# Side-chain swaps in an antibody Fv against G5P

The starting design was an antibody Fv modelled against a loop and neighbouring strands of the DNA-binding protein G5P from Morganellaceae. Every structure and binding effect described here was computed, not measured.

Target: MAALPLYQTVISGKVTRVSTSNDGHVYTTVILPAPDPYSKPPIVKIRSKRRVGAIDSEVNELVCRISGFERSFRYHDKQTGQPLTGHNVEMFLDLAE

Starting design: VH: QVQLQESGPGLVKPSETLSLTCTVSGFTMRLSYFHWVRQAPGKGLEWLGVIIYKGHTLYNTPFTSRLTISVDTSKNQFSLKLSSVTAADTAVYYCARGFNHLIEHWGQGTLVTVSS VL: EIVLTQSPDFQSVTPKEKVTITCRASQSVDTNLHWYQQKPDQSPKLLIKHASQLASGIPSRFSGSGSGTDFTLTINSLEAEDAATYYCQQAYDPLSTFGQGTKLEIK

In silico complex, binder last:
Amino acid sequence: MAALPLYQTVISGKVTRVSTSNDGHVYTTVILPAPDPYSKPPIVKIRSKRRVGAIDSEVNELVCRISGFERSFRYHDKQTGQPLTGHNVEMFLDLAE
Amino acid sequence: QVQLQESGPGLVKPSETLSLTCTVSGFTMRLSYFHWVRQAPGKGLEWLGVIIYKGHTLYNTPFTSRLTISVDTSKNQFSLKLSSVTAADTAVYYCARGFNHLIEHWGQGTLVTVSS
Amino acid sequence: EIVLTQSPDFQSVTPKEKVTITCRASQSVDTNLHWYQQKPDQSPKLLIKHASQLASGIPSRFSGSGSGTDFTLTINSLEAEDAATYYCQQAYDPLSTFGQGTKLEIK
């Protein structure tokens, strides 16, 4: 099998949710087949500019690019009240068009 | 349209091996979990086991010593072998396809009678 | 092993009535509980998935609710064609199990 382009992956599964946001993106939640009968199925969210599939439809071999950024937020230590900065990495699976 | 069709002998002698094949169409093999479920006359549904396209299986505990499920992706078939059968194994046998462990599509079922 | 106990085992019902069937799990299955309808001499058919989602093509008179250990299938206005045996299935544990079934007959 040929190697995927840098930072890309292939997603196959069943669509469980579709939403749109004011930023013009469609977000599609996809439950993946578990890799064996013992494992829990992975769940991912795909970001795209167009609808990828209907709820309950199966999608096969969608090429997605892995991207993301870090978002900081402020909070206070519950014990001391000290202001602190937290960090969350927000990851995306962007449909390769 | 997804379709599943069981085939095999309807009569099996005690102590011999029950062997069934399910022919499938209309879905993606690597997205599919293939199940066998049986139903003794007048009784409820009994899950036997599952296989995925890579050949990984999981069998219900009472059957681990007697049950073999296999898949032939080139023929779009999966099969069941249940060894050392007795009258208690008389049942309608269903093959089924699921996405993960959610069973969505069922075959029509085939009655297998274990009798001398 | 997760045991599913349905109640009642059998119920004789009148068309247009509301019918409720329960399924109790021996331990939590979250919402990984599915319902199947089996009409006489037919294969089971998926009715409700993930406790509350109606399967494709299933009439809206059917609904499901619950999470954890206690689940309910409801038929809001029973029709004669709903005479069948109903099974719950848990798919939370990889060793999947079915309830013993609930048979509905029309008076």

Binder residues carry HC (heavy chain) or LC (light chain), numbered sequentially along each chain; unprefixed residues are the target's.

HC F99 lay across G13, K14, I31, L32 and P33. HC Y33, HC N100 and HC H101 hydrogen-bonded to the target loop's backbone, while HC L58 rested against P37 and Y38. Salt bridges joined HC R30 to E61, HC R97 to E58, HC E104 to K14 and LC K49 to D56.

Each trial altered the incumbent, the best design so far, and only predicted improvements were carried forward.

## Trial 1: HC T28L

The HC T28L mutant was predicted to bind about as well as the incumbent. Threonine had only grazed N60, whereas the longer leucine packed against it. Hydrophobic contact with this polar loop residue apparently offered little.

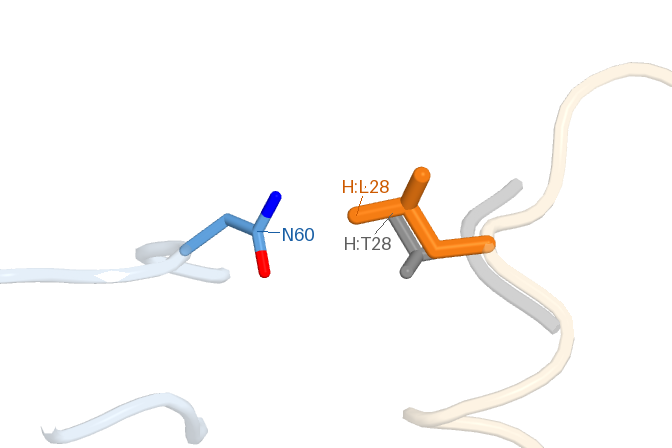
HC T28L beside N60, with the old side chain gray, the new one orange and the target blue. Throughout, dashed lines are the polar contacts of just the one model drawn; the text goes by what most predictions agree on, which may be fewer bonds.

## Trial 2: HC R30K and HC H101R

With HC R30K and HC H101R, the modelled complex was about as stable as before. Lysine lost the salt bridge to E61. The new arginine gave up histidine's packing on P37 but extended backbone hydrogen bonding from P37 to Y38 and S39. The effects may have cancelled, or both may have been small.

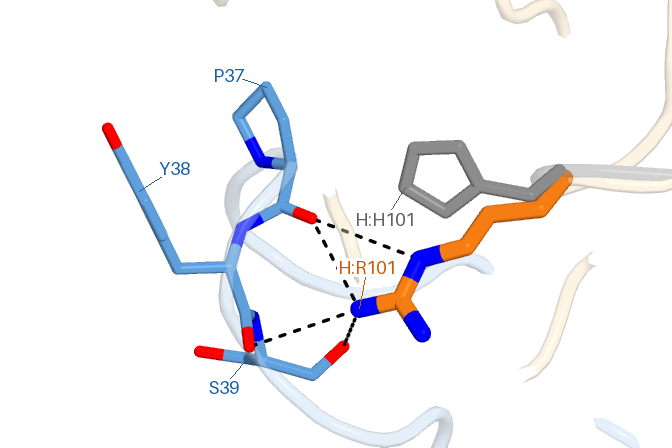
HC H101R with target P37, Y38 and S39.

## Trial 3: HC F99L and HC N100D

Compared with the incumbent, HC F99L with HC N100D produced far looser predicted binding. The swaps removed the aromatic ring over G13, K14 and I31 to P33, and the amide bonded to the L32 and A34 backbone. Aspartate cannot donate hydrogen bonds as asparagine does, but without a reliable structure the cause remained uncertain.

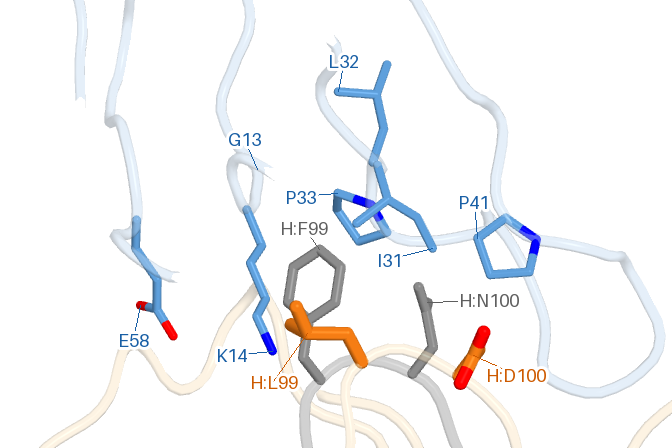
HC F99L and HC N100D with target G13, K14, I31, L32, P33, P41 and E58.

## Trial 4: HC L58K and HC H101F

Introduced together, HC L58K and HC H101F were a predicted setback. Both original residues had packed on P37, and neither replacement could be placed with confidence. A charge beside proline may have been unwelcome, as may the loss of histidine's polar ring.

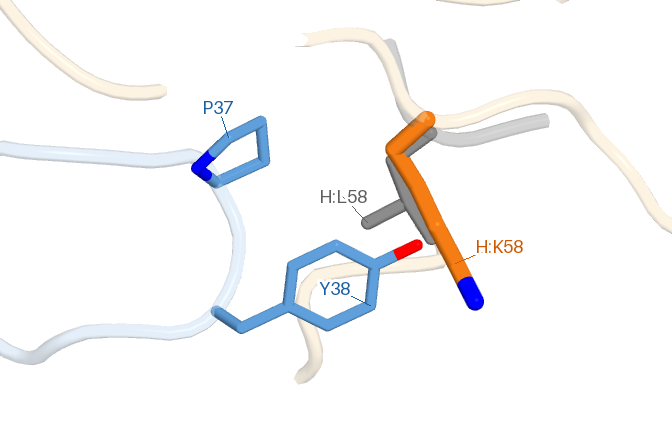
HC L58K beside target P37 and Y38.

## Trial 5: HC L58A

With HC L58A included, the binder was expected to outbind the incumbent, and replaced it. Alanine still packed on P37 and Y38, although HC H56 lost its packing on P37. A methyl group seemed sufficient here, and leucine may have crowded the loop.

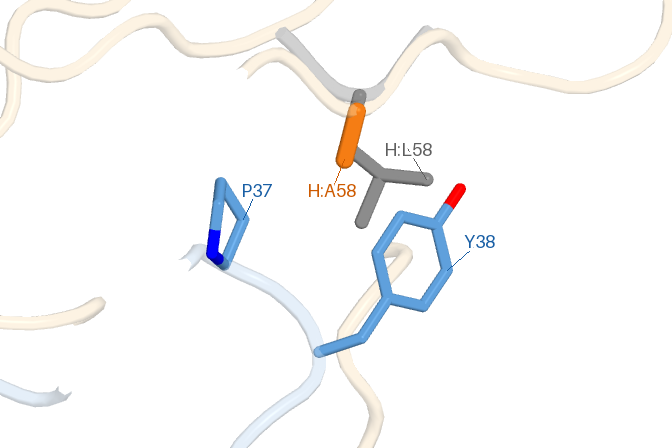
HC L58A beside target P37 and Y38.

## Trial 6: HC R30S

Predicted binding for HC R30S seemed level with the incumbent. In that design, arginine no longer bridged to E61, merely brushing it, P33 and N60. Serine still brushed the latter two, so there was probably little to lose.

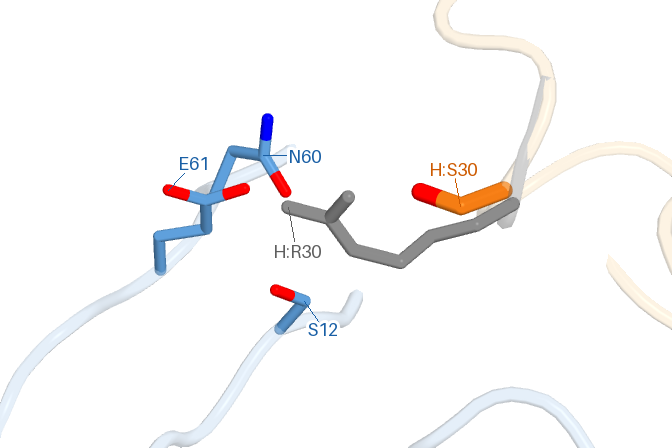
HC R30S near target S12, N60 and E61.

## Trial 7: HC H101R and LC S96L

The mutant carrying HC H101R and LC S96L was predicted to bind more avidly, and became the incumbent. Arginine kept the hydrogen bond to the P37 backbone without histidine's packing. Neither serine nor leucine at LC 96 touched the target steadily.

Nearby, HC I52 gained packing on D36, while HC Y33 shifted from P37 to P33 and lost its bond to the D36 backbone. The benefit may have been indirect, and neither swap could be credited alone.

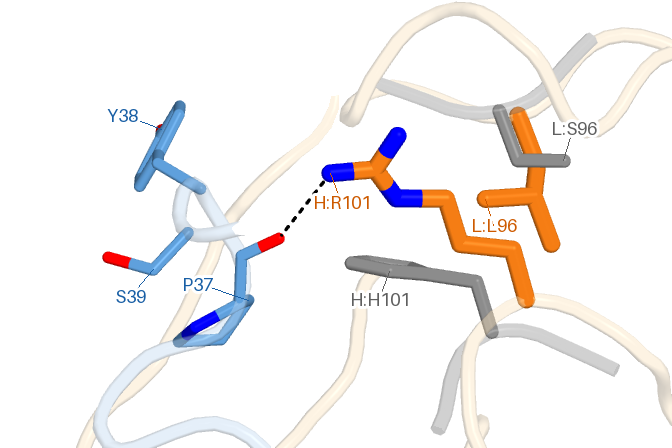
HC H101R and LC S96L with target P37, Y38 and S39.

## Trial 8: HC R97F

Once the binder acquired HC R97F, the modelled complex was less stable. Arginine had formed a salt bridge with E58; phenylalanine made no lasting contact, and HC L31 lost its packing on G13 and E58. This acidic strand residue appeared to prefer a positive partner.

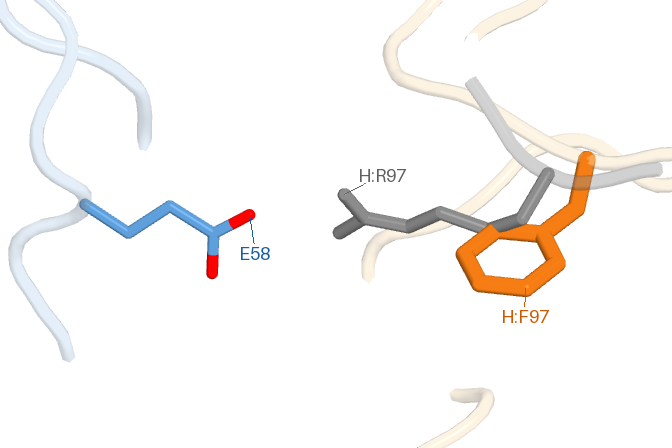
HC R97F near target E58.

## Trial 9: HC A58L

Relative to the incumbent, HC A58L produced looser predicted binding. Leucine packed on P37 and Y38 just as alanine had, and HC R101 even gained a bond to the Y38 backbone. The contacts did not explain the loss, but the preference for the smaller residue matched trial 5.

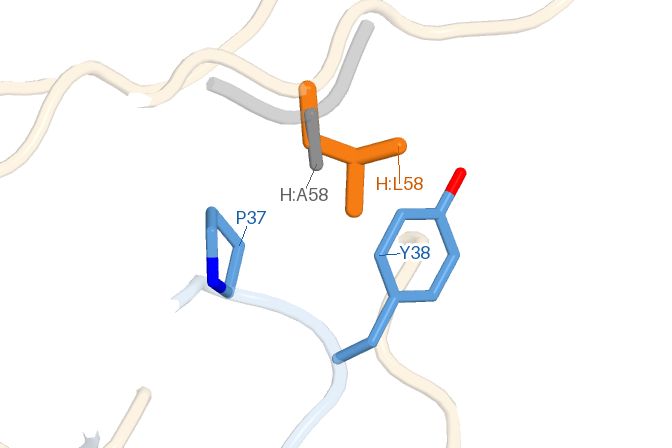
HC A58L beside target P37 and Y38.

## Trial 10: HC I52R and HC F99W

In this binder, HC I52R with HC F99W was a setback for computed binding. Arginine retained packing on D36 and P37 and added a bond to the A34 backbone. Tryptophan covered phenylalanine's patch plus G13. The extra bulk or a partly buried charge may have carried a cost that the contacts did not reveal.

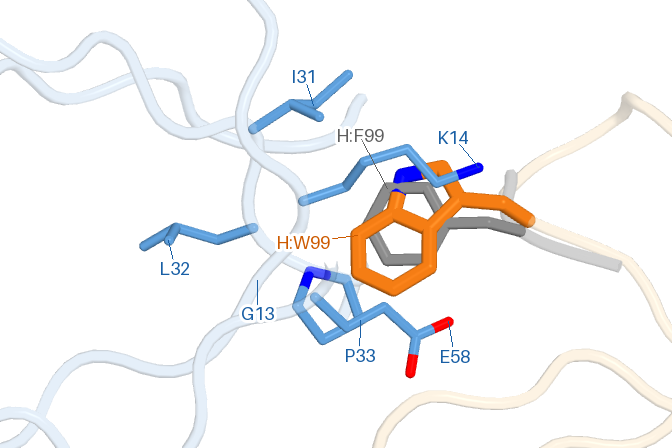
HC F99W with target G13, K14, I31, L32, P33 and E58.

## Trial 11: HC F99V and LC P94V

Carrying HC F99V and LC P94V, the binder was expected to fall far short of the incumbent. HC V99 reached K14 but no longer packed on I31, L32 or P33. LC V94 kept proline's contact with Y38 and added P37. Uncovering the hydrophobic patch seemed the likelier cause, though the swaps were not separated.

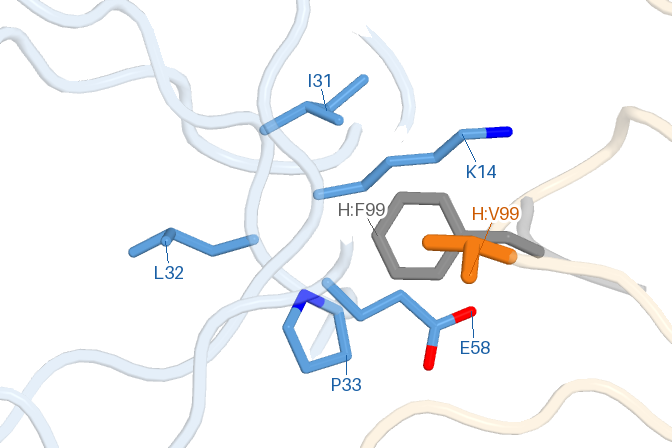
HC F99V with target K14, I31, L32, P33 and E58.

## Trial 12: HC Y33F and HC I52L

Predicted binding strength with HC Y33F and HC I52L was higher, making this the incumbent. Phenylalanine stayed on P33 and packed against A34, where tyrosine had bonded to the backbone. Leucine kept isoleucine's contacts with D36 and P37.

HC F99 also regained G13, and HC N100 recovered its bonds to the L32 and A34 backbone. Together, these conservative swaps may have let the target loop seat better.

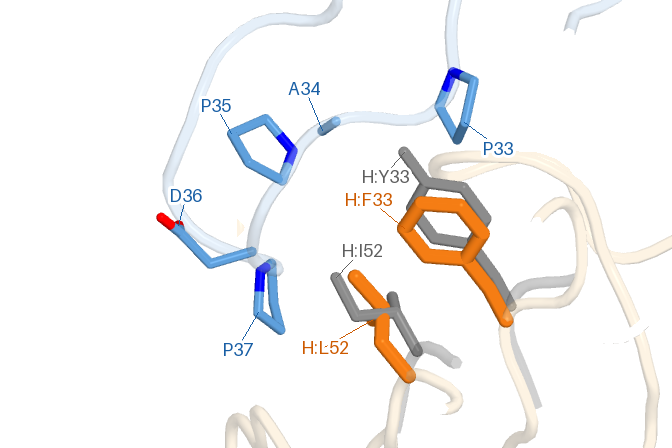
HC I52L and HC Y33F along target P33 to P37.

## Trial 13: LC P94G and LC L95F

The mutant with LC P94G and LC L95F was predicted to bind less avidly. Glycine only skimmed Y38, where proline had packed, while phenylalanine packed where leucine had scarcely reached. HC F33 lost its packing on P33. Trading rigid proline for flexible glycine may have loosened the light-chain loop.

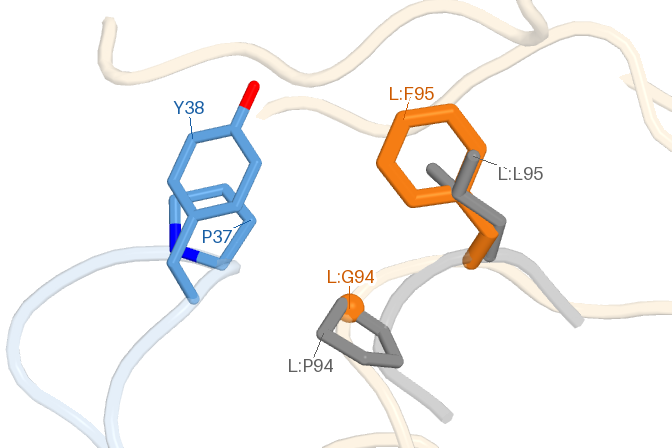
LC P94G and LC L95F beside target P37 and Y38.

## Trial 14: HC T57W and HC F99E

With HC T57W and HC F99E, the modelled complex was far less stable. Tryptophan, like threonine, hardly touched P37 and Y38. Glutamate formed a salt bridge with K14, but gave up the ring's packing and approached the similarly charged E58. The new ion pair probably could not repay those costs.

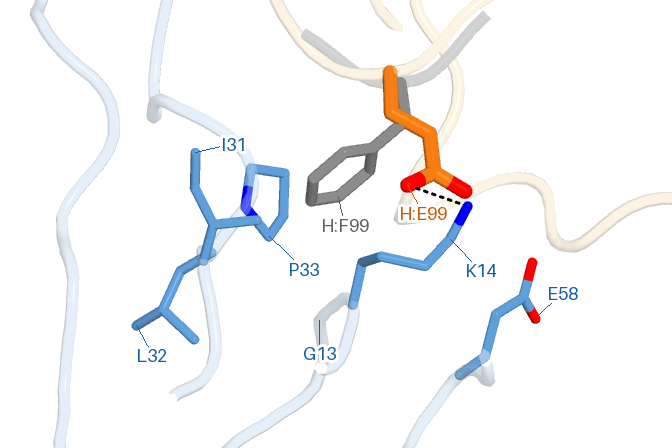
HC F99E with target G13, K14, I31, L32, P33 and E58.

## Trial 15: HC L102G

Against the incumbent, HC L102G produced looser predicted binding. Leucine had only grazed K14, and glycine made no steady contact, yet HC F33 shifted from P33 and A34 to P37. Leucine may therefore have helped hold the binding loops in shape.

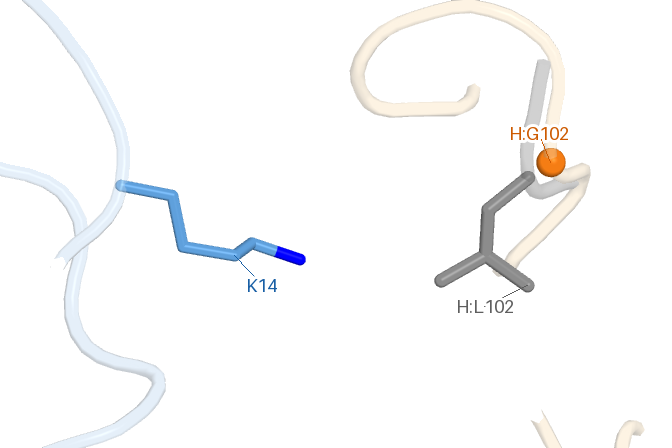
HC L102G near target K14.

## Trial 16: HC L31I and HC F99G

Together, HC L31I and HC F99G were a severe setback for predicted binding. Isoleucine preserved leucine's packing on S12, G13, P33 and E58, whereas glycine kept none of phenylalanine's contacts. The missing ring was again the likelier explanation.

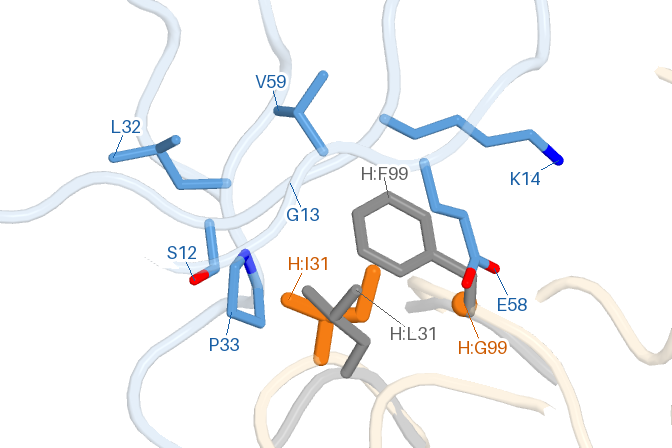
HC L31I and HC F99G with target S12, G13, K14, L32, P33, E58 and V59.

## Trial 17: HC N100W

With HC N100W included, the binder was expected to underperform the incumbent. Tryptophan kept P41, reached K40 and bonded to the S39 backbone, but lost asparagine's bonds to L32 and A34. HC F33 and HC F99 also lost packing, suggesting that the small amide fitted this loop better than the bulky indole.

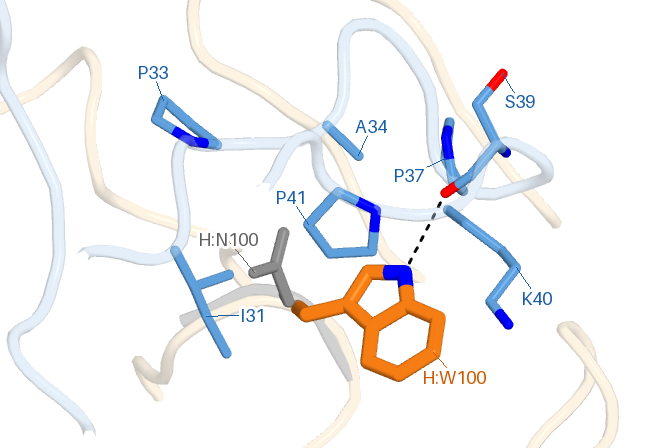
HC N100W with target I31, P33, A34, P37, S39, K40 and P41.

## The best design

The trial 12 design ranked best overall, with far better predicted binding than the start and a confidently modelled interface. It carried HC Y33F, HC I52L, HC L58A, HC H101R and LC S96L.

Final design: VH: QVQLQESGPGLVKPSETLSLTCTVSGFTMRLSFFHWVRQAPGKGLEWLGVILYKGHTAYNTPFTSRLTISVDTSKNQFSLKLSSVTAADTAVYYCARGFNRLIEHWGQGTLVTVSS VL: EIVLTQSPDFQSVTPKEKVTITCRASQSVDTNLHWYQQKPDQSPKLLIKHASQLASGIPSRFSGSGSGTDFTLTINSLEAEDAATYYCQQAYDPLLTFGQGTKLEIK

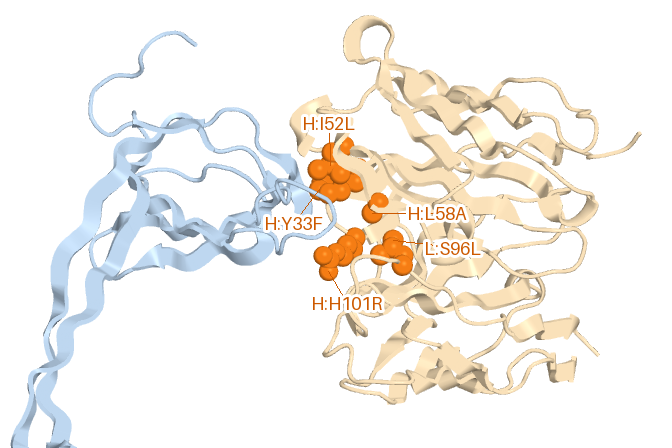
The final complex, with the target pale blue, the binder pale orange and side chains differing from the start as orange spheres.

## What this target wants from a binder

The predictions favored phenylalanine at HC 99, covering G13, K14 and the hydrophobic stretch from I31 to P33. Variants with smaller or acidic residues there fared far worse, and one with tryptophan worse, although each carried a second swap.

Single swaps supported asparagine at HC 100 for the L32 and A34 backbone, arginine at HC 97 opposite E58, and alanine over leucine at HC 58 against P37 and Y38. Nonpolar HC F33 and HC L52 along the target loop were favored as a pair, as were HC R101 and LC L96. HC 28 and HC 30 tolerated the swaps tried.

The predictions argued against bulk at HC 58 or HC 100, losing the charge at HC 97, and glycine at HC 102 or, less certainly, LC 94. Added contacts alone were a poor guide to predicted affinity.